Shaping a minibinder against a muconolactone isomerase domain

How does a small helical protein grip a surface that mixes greasy side chains with charged and polar ones? Covering a nonpolar group is generally favorable, but a polar group that loses its water needs a new partner. That is the problem posed by this site on a bacterial muconolactone isomerase domain-containing protein.

Target sequence: MKVMAIGTLDAPMTPEQRQEIMPKEVPHTLRLYLEGKIEQFWFRADTGPIFLMNAESVEEAKAIVDDMPLVTGGLMKYQLWPVGPLAPLGLLIQGR

Starting minibinder, 79 residues: SMTREEKILDWAGQILAFVEENPDDSPADALDDLLYLRALANLLPEVEPIVERAEEIAREKVGVPEEDIEFYRRAFRKQ

Predicted complex (target, then binder):
């Protein structure tokens, strides 16, 4: 299933926090992308990352994001939204 | 379906396009883009020209300090 994960920082990271945690966060995120657990990634300057995830359930998607360095470091929280195509559009798109 | 290399190049191209279209981003946000590009380049050397172009934009148009760019280059050398 597809899950939209929306990450929000509690506050802007200091330069020290950024230098400490981002070198861990980025390779972790890249591994999830290459494994197909993150299908697509966006980043917005004022909110944080948005992931389109592949997971068996919302619970699996939550376990995945809860293991990310920014979340384990207490700096970020994710909202998770199971998503799919609009019903008419989904019927028209093959190989989604 | 795309191969692993095609996925890496596609992602790198999307990041570069975003950097090119948003020169008014904060230096911190531009650094995050460079971090992702550098990580991709470590996996696939063909990404290096994309990283160099994005670093040029970040330096010249966003104003990212060279020392910050160099820090992230070193941070990913073994990751």
């Amino acid at each position: 299933m597809k899950v939209m994960a929306i990450g929000t920082l509690d506050a802007p990271m200091t330069p020290e926090q950024r230098q400490e945690i981002m070198p861990k966060e980025v390779p972790h995120t890249l591994r999830l992308y290459l494994e197909g657990k993150i299908e697509q990634f966006w980043f917005r300057a004022d909110t944080g990352p948005i992931f389109l995830m592949n997971a068996e359930s919302v619970e699996e998607a939550k376990a995945i994001v809860d293991d990310m360095p920014l979340v384990t470091g207490g700096l970020m929280k994710y909202q998770l939204w199971p998503v799919g195509p609009l019903a008419p559009l989904g019927l028209l798109i093959q190989g989604r | 379906s795309m191969t692993r290399e095609e996925k890496i190049l596609d992602w790198a191209g999307q990041i570069l396009a975003f950097v090119e279209e948003n020169p008014d981003d904060s230096p911190a946000d531009a650094l995050d883009d460079l971090l992702y590009l550098r990580a991709l380049a470590n996996l696939l050397p063909e990404v290096e020209p994309i990283v160099e172009r994005a670093e040029e934009i970040a330096r010249e148009k966003v104003g990212v300090p060279e020392e910050d760019i160099e820090f992230y280059r070193r941070a990913f050398r073994k990751q």

At the outset, the binder's first helix lies against target L30, Y33, L34 and F41. Its second helix runs past target R18, M22, V26 and their neighbors, and its fourth meets the stretch from Q19 to P27. All structures and effects on binding here are computed predictions, not measurements. Each round mutates the current lead, the best design so far, and is judged against it.

The first round pairs D29S, in the binder's second helix, with F71W, in its fourth. The aspartate rests against target F43 and the phenylalanine against target Q19. What is the verdict? Beneficial, by prediction, so both mutations enter the current lead. S29 has no steady contact, while W71 spans target Q19 and P23. The larger ring plausibly covers more surface, though this round cannot separate the two mutations.

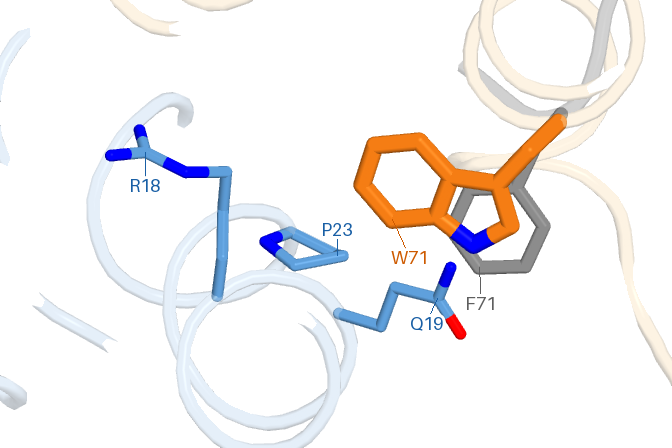
F71W beside target R18, Q19 and P23, with the old side chain gray, the new one orange and target residues blue. Here and below, any dashes link polar atoms that lie close in one sampled model; the text follows the consensus of the predictions, so the two can differ.

Binder L31, in the second helix, has no steady target contact, while F76, in the fourth, lies on target P23, V26 and P27. Do L31M and F76Y bring about stronger binding? No, predicted binding weakens, and both are dropped. M31 stays out of contact, and Y76 keeps V26 and P27 but loses P23. An added hydroxyl may sit poorly on this nonpolar patch.

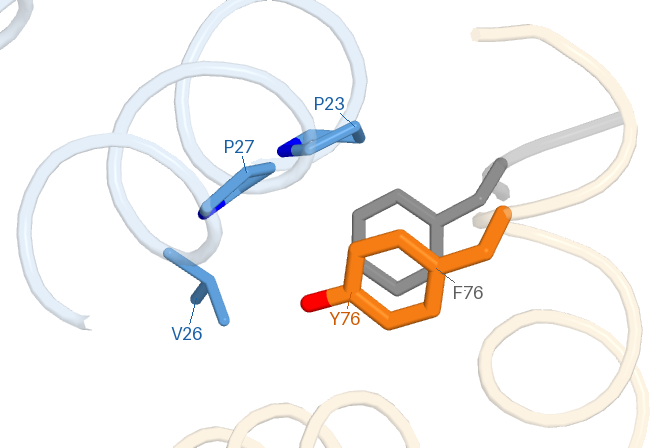
F76Y with target P23, V26 and P27.

L35V shortens a second-helix residue that touches target M22 and V26, and W71E replaces the ring on target Q19 and P23. Which way does binding move? Sharply downward in the prediction, so the current lead stands. The binder cannot be placed reliably, leaving its new contacts unknown. Trading a broad ring for a carboxylate is a plausible cause, although the valine may contribute.

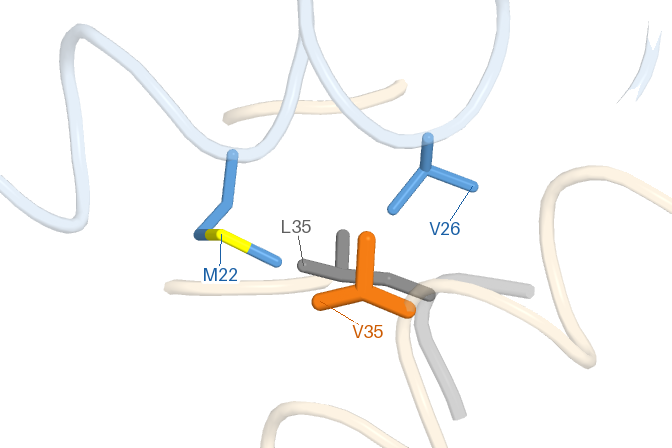
L35V with target M22 and V26.

Binder K7, in the first helix, leans on target Y33, and binder Y36, in the second, on target V26 and T29. Does a variant with K7E and Y36W outperform the current lead? No, it is predicted to underperform and is set aside. E7 hydrogen-bonds to Y33 and W36 additionally reaches target F41 and F43, but binder F76 loses target P23. The bulkier ring may shift the binder, or the charge reversal may be costly.

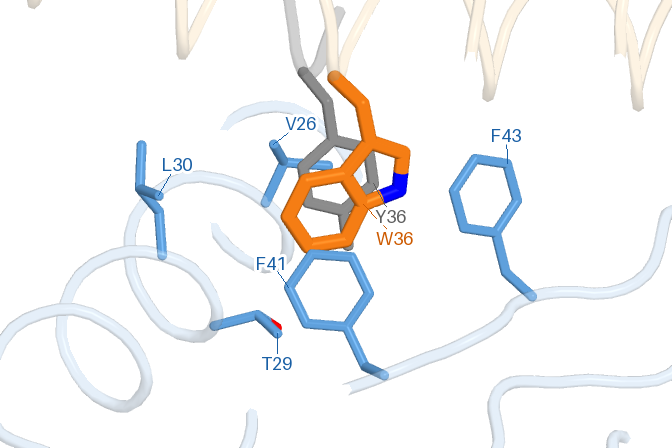
Y36W among target V26, T29, L30, F41 and F43.

D10R and D33N replace aspartates in the binder's first and second helices, neither in steady contact with the target. Do they make a better binder? Yes, a far better one by prediction, and both join the current lead. R10 grazes target Y33, E39 and Q40, N33 has no steady partner, and binder D32 now meets target M22. Such modest contacts hardly explain the gain. Shedding negative charge may help near acidic target residues such as E39, but neither mutation can be credited alone.

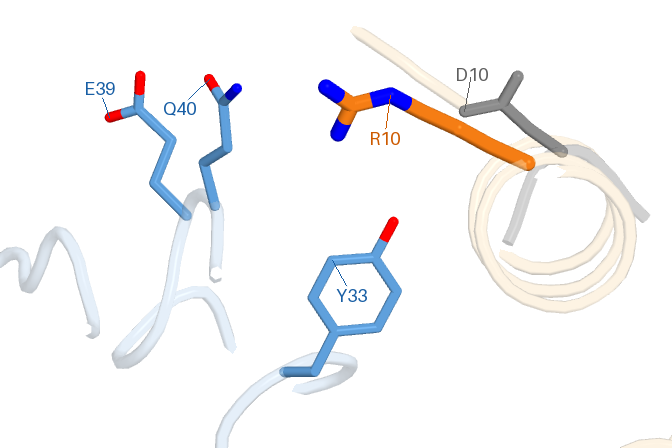
D10R near target Y33, E39 and Q40.

I8A trims a first-helix side chain that now only brushes target L34. The verdict? Neutral for predicted binding, and the current lead keeps I8. A8 has no steady contact, binder L43 moves from target L30 to L34, and binder D32 loses target M22. The isoleucine's bulk appears to contribute little.

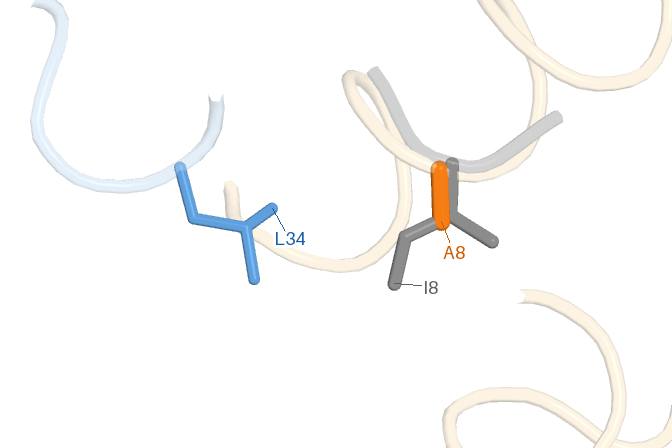
I8A beside target L34.

Binder R4 and I8, both in the first helix, make glancing contact with target L34. Do R4K and I8T strengthen binding? No, it is expected to weaken, and neither is kept. K4 settles against L34, while T8 still only skims it. These contacts do not explain the loss, though threonine's modest helix-forming tendency could play a part.

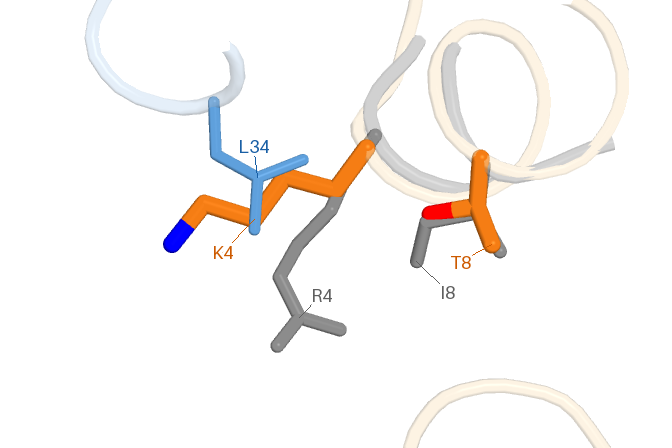
R4K and I8T beside target L34.

R4T changes that same arginine near target L34. With it comes D32Q, at a second-helix aspartate that touches target M22 and forms a salt bridge with target R18. In which direction does binding go? Steeply downward, as modelled, so the current lead is unchanged. T4 still grazes L34, and Q32 keeps M22 but loses R18. The missing charge pair is the likeliest cause, although R4T is not tested separately.

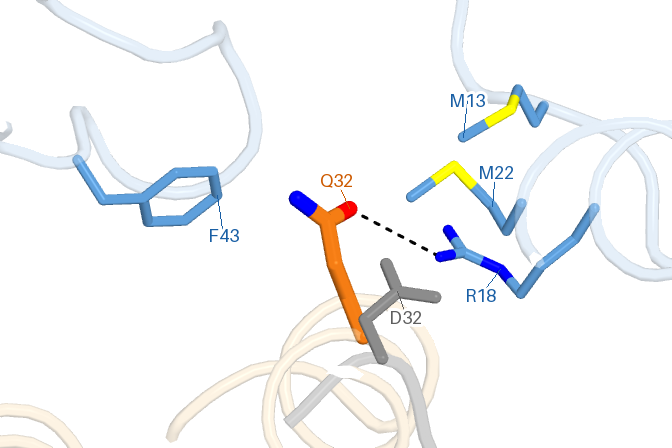
D32Q with target M13, R18, M22 and F43.

In the binder's second helix, L35 now rests on target M22, and Y36 on target V26 and T29. Does the variant with L35V and Y36R outperform the current lead? No, it falls far short in the prediction and is discarded. V35 shifts to V26, and R36 touches V26 and target F43 but not T29. Binder W11 also loses T29, and binder F76 loses V26. A flexible, charged side chain may be a poor substitute for the ring here, with the valine possibly adding to the disruption.

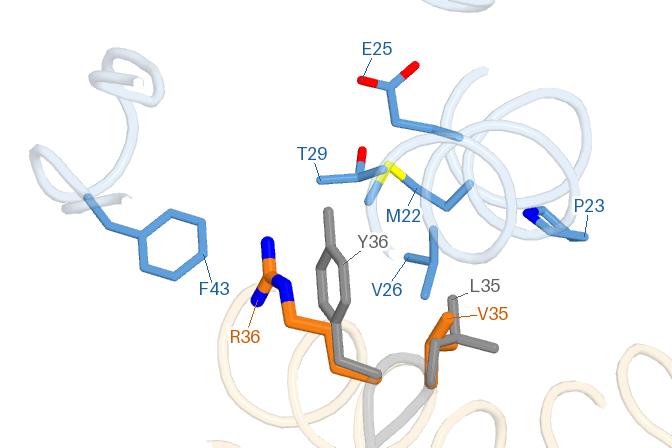
Y36R and L35V with target M22, P23, E25, V26, T29 and F43.

K7W replaces a lysine that lies against target Y33 and shares a backbone hydrogen bond with it, while D32I removes the aspartate at target R18 and M22. Does this make a better binder? No, a much worse one is predicted, and both mutations are dropped. No dependable bound arrangement emerges, so new contacts cannot be read. Isoleucine cannot form the salt bridge, which may account for part of the loss.

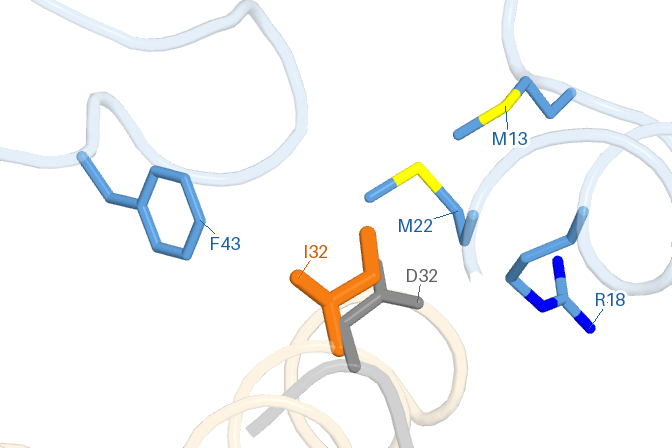
D32I with target M13, R18, M22 and F43.

Binder Q14, in the first helix, lightly touches target F41, and binder Y36 sits on target V26 and T29. What is the verdict on Q14M with Y36W? Detrimental to computed binding, so the current lead holds. Both new side chains keep the old partners. Elsewhere, binder L35 gains target P23, but binder W11 and D32 lose target T29 and M22, respectively. Both variants carrying W36 fare worse, suggesting that its bulk unsettles neighbors, though it is never tested alone.

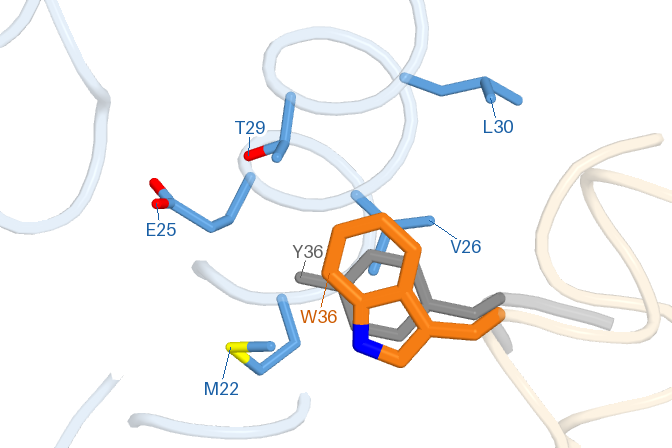
Y36W among target M22, E25, V26, T29 and L30.

W71K, on its own, replaces the fourth-helix ring lying across target Q19 and P23. Does stronger binding result? No, predicted binding weakens, and W71 stays. K71 touches Q19 and hydrogen-bonds to it but misses P23, and binder D32 loses target M22. An exposed hydrogen bond competes with water and probably cannot repay the loss of a ring against proline.

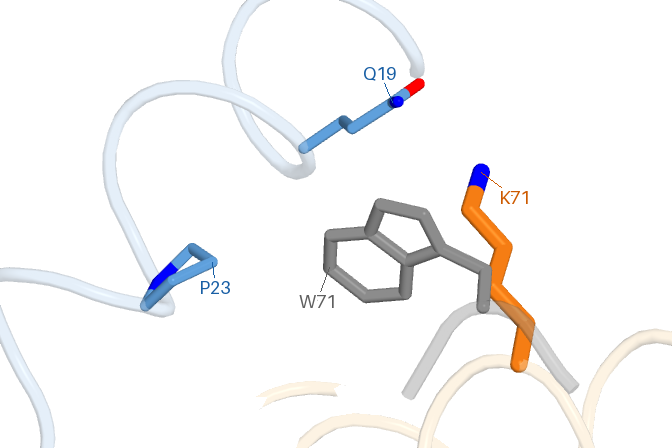
W71K beside target Q19 and P23.

D32E lengthens the binder's acidic side chain at target R18 and M22 by one carbon. Which way does binding change? Downward, by prediction, so the aspartate is retained. E32 keeps the salt bridge and the M22 contact but no longer nestles against R18. Charge alone seems insufficient, and the shorter, less flexible aspartate may hold the pair in a better geometry.

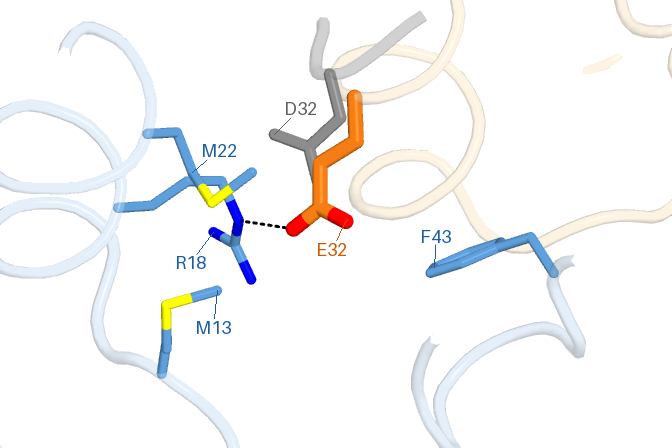
D32E with target M13, R18, M22 and F43.

W71F restores the starting phenylalanine where tryptophan covers target Q19 and P23. Does this variant outperform the current lead? No, it is modelled to underperform and is not kept. F71 reaches only Q19, although binder L35 picks up P23. This single mutation supports a benefit from tryptophan itself, probably because its larger face spans both target residues.

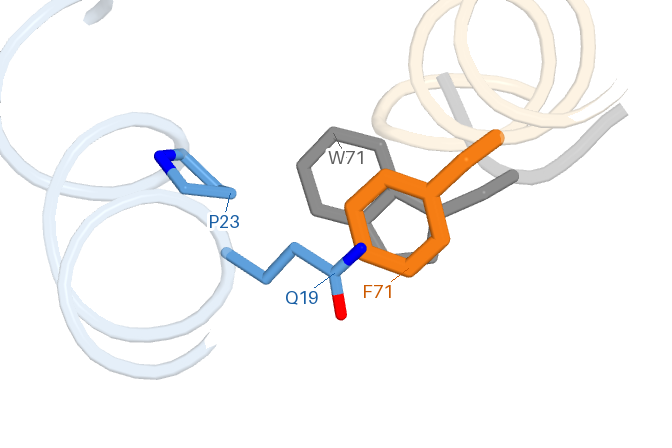
W71F beside target Q19 and P23.

R4F puts a ring in the first helix, where arginine just brushes target L34. Does it make a better binder? No, a worse one is expected, and R4 remains. F4 makes fuller contact with L34, so the contacts do not explain the result. Arginine may simply be better suited to this position near the start of the helix.

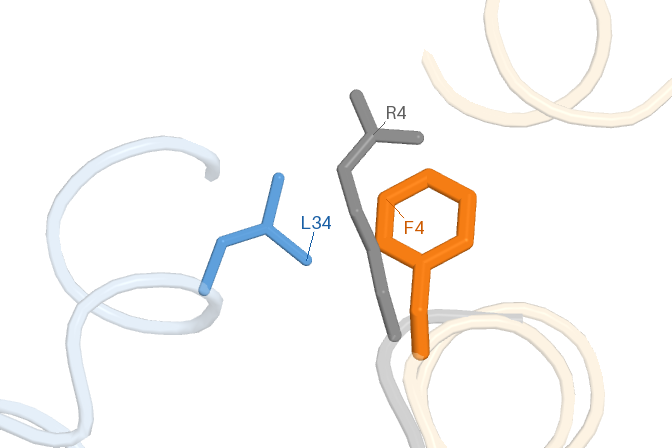
R4F beside target L34.

I8T alters the binder residue that skims target L34, and W71F shrinks the ring over target Q19 and P23. The verdict on the pair? Strongly detrimental in the prediction, leaving the current lead in place. T8 still grazes L34, F71 loses P23, and binder W11 and D32 lose target T29 and M22, respectively. The drop exceeds that for W71F alone, so threonine appears to add a cost. Since alanine is tolerated there, a polar side chain less suited to a helix is a likelier cause than lost bulk.

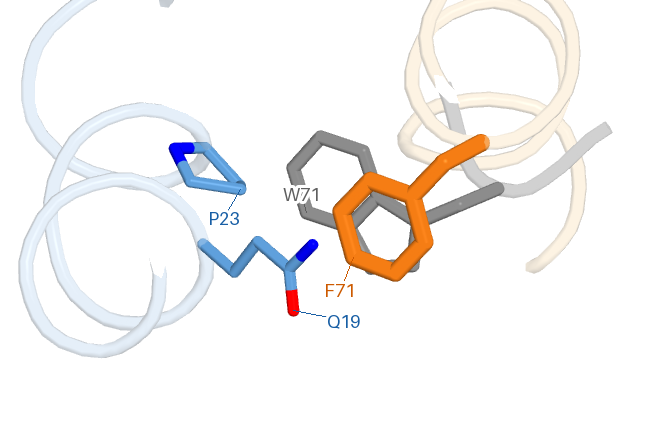
W71F with target Q19 and P23.

L35S places a small polar residue in the second helix, where leucine rests on target M22. Does it bring about stronger binding? Yes, stronger binding is predicted, and the variant becomes the current lead. S35 only brushes target V26. Binder F76 gains M22 while giving up target P27, and binder R10 gains a hydrogen bond to target Q40. Binder D32 loses M22, and binder L40 loses target L30. The small side chain may let the binder settle differently. Valine appears here only alongside other mutations, so its own effect is unknown.

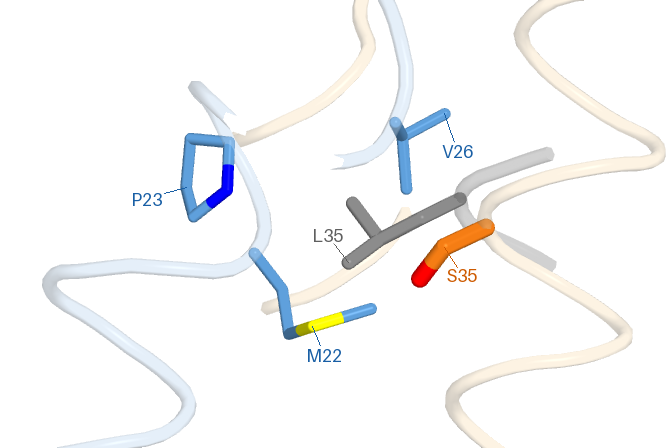
L35S with target M22, P23 and V26.

The best design overall carries D10R, D29S, D33N, L35S and F71W. It is predicted to bind far better than the starting design, with a confidently modelled interface.

Final sequence: SMTREEKILRWAGQILAFVEENPDDSPASALDNLSYLRALANLLPEVEPIVERAEEIAREKVGVPEEDIEWYRRAFRKQ

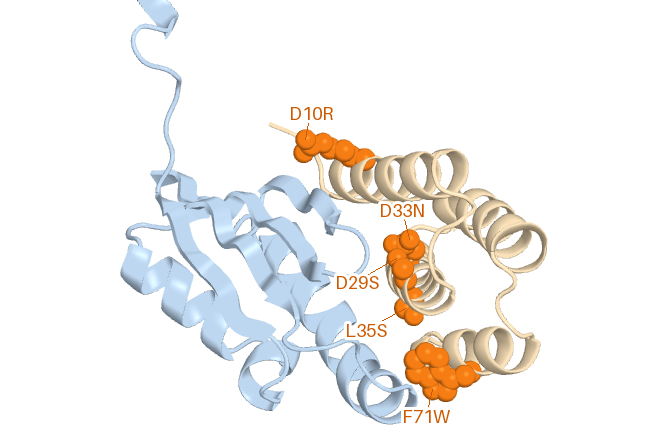
The whole final complex, with the target pale blue, the binder pale orange and side chains that differ from the start as orange spheres.

The predictions favor aromatic rings over this target's nonpolar surface. Binder W11 covers target T29, L30, Y33 and F41, although no round tests it. Binder Y36 lies on target V26 and T29, F76 on target M22, P23 and V26, and W71 on target Q19 and P23, where tryptophan outranks phenylalanine and lysine. Around these rings, the predictions favor aspartate at binder position 32 for target R18, and a small serine at 35. Arginine at 10, introduced together with asparagine at 33, ends up hydrogen-bonded to target Q40 and the backbone of target E39.

They argue against lengthening binder D32, shrinking W71, or placing phenylalanine at 4 or threonine at 8. Paired mutations also caution, less conclusively, against removing the charge at 32, putting tryptophan or arginine at 36, and adding a hydroxyl at 76. Extra contact at one position is no guarantee of a predicted gain, so judge each side chain by how well its neighbors still fit the target.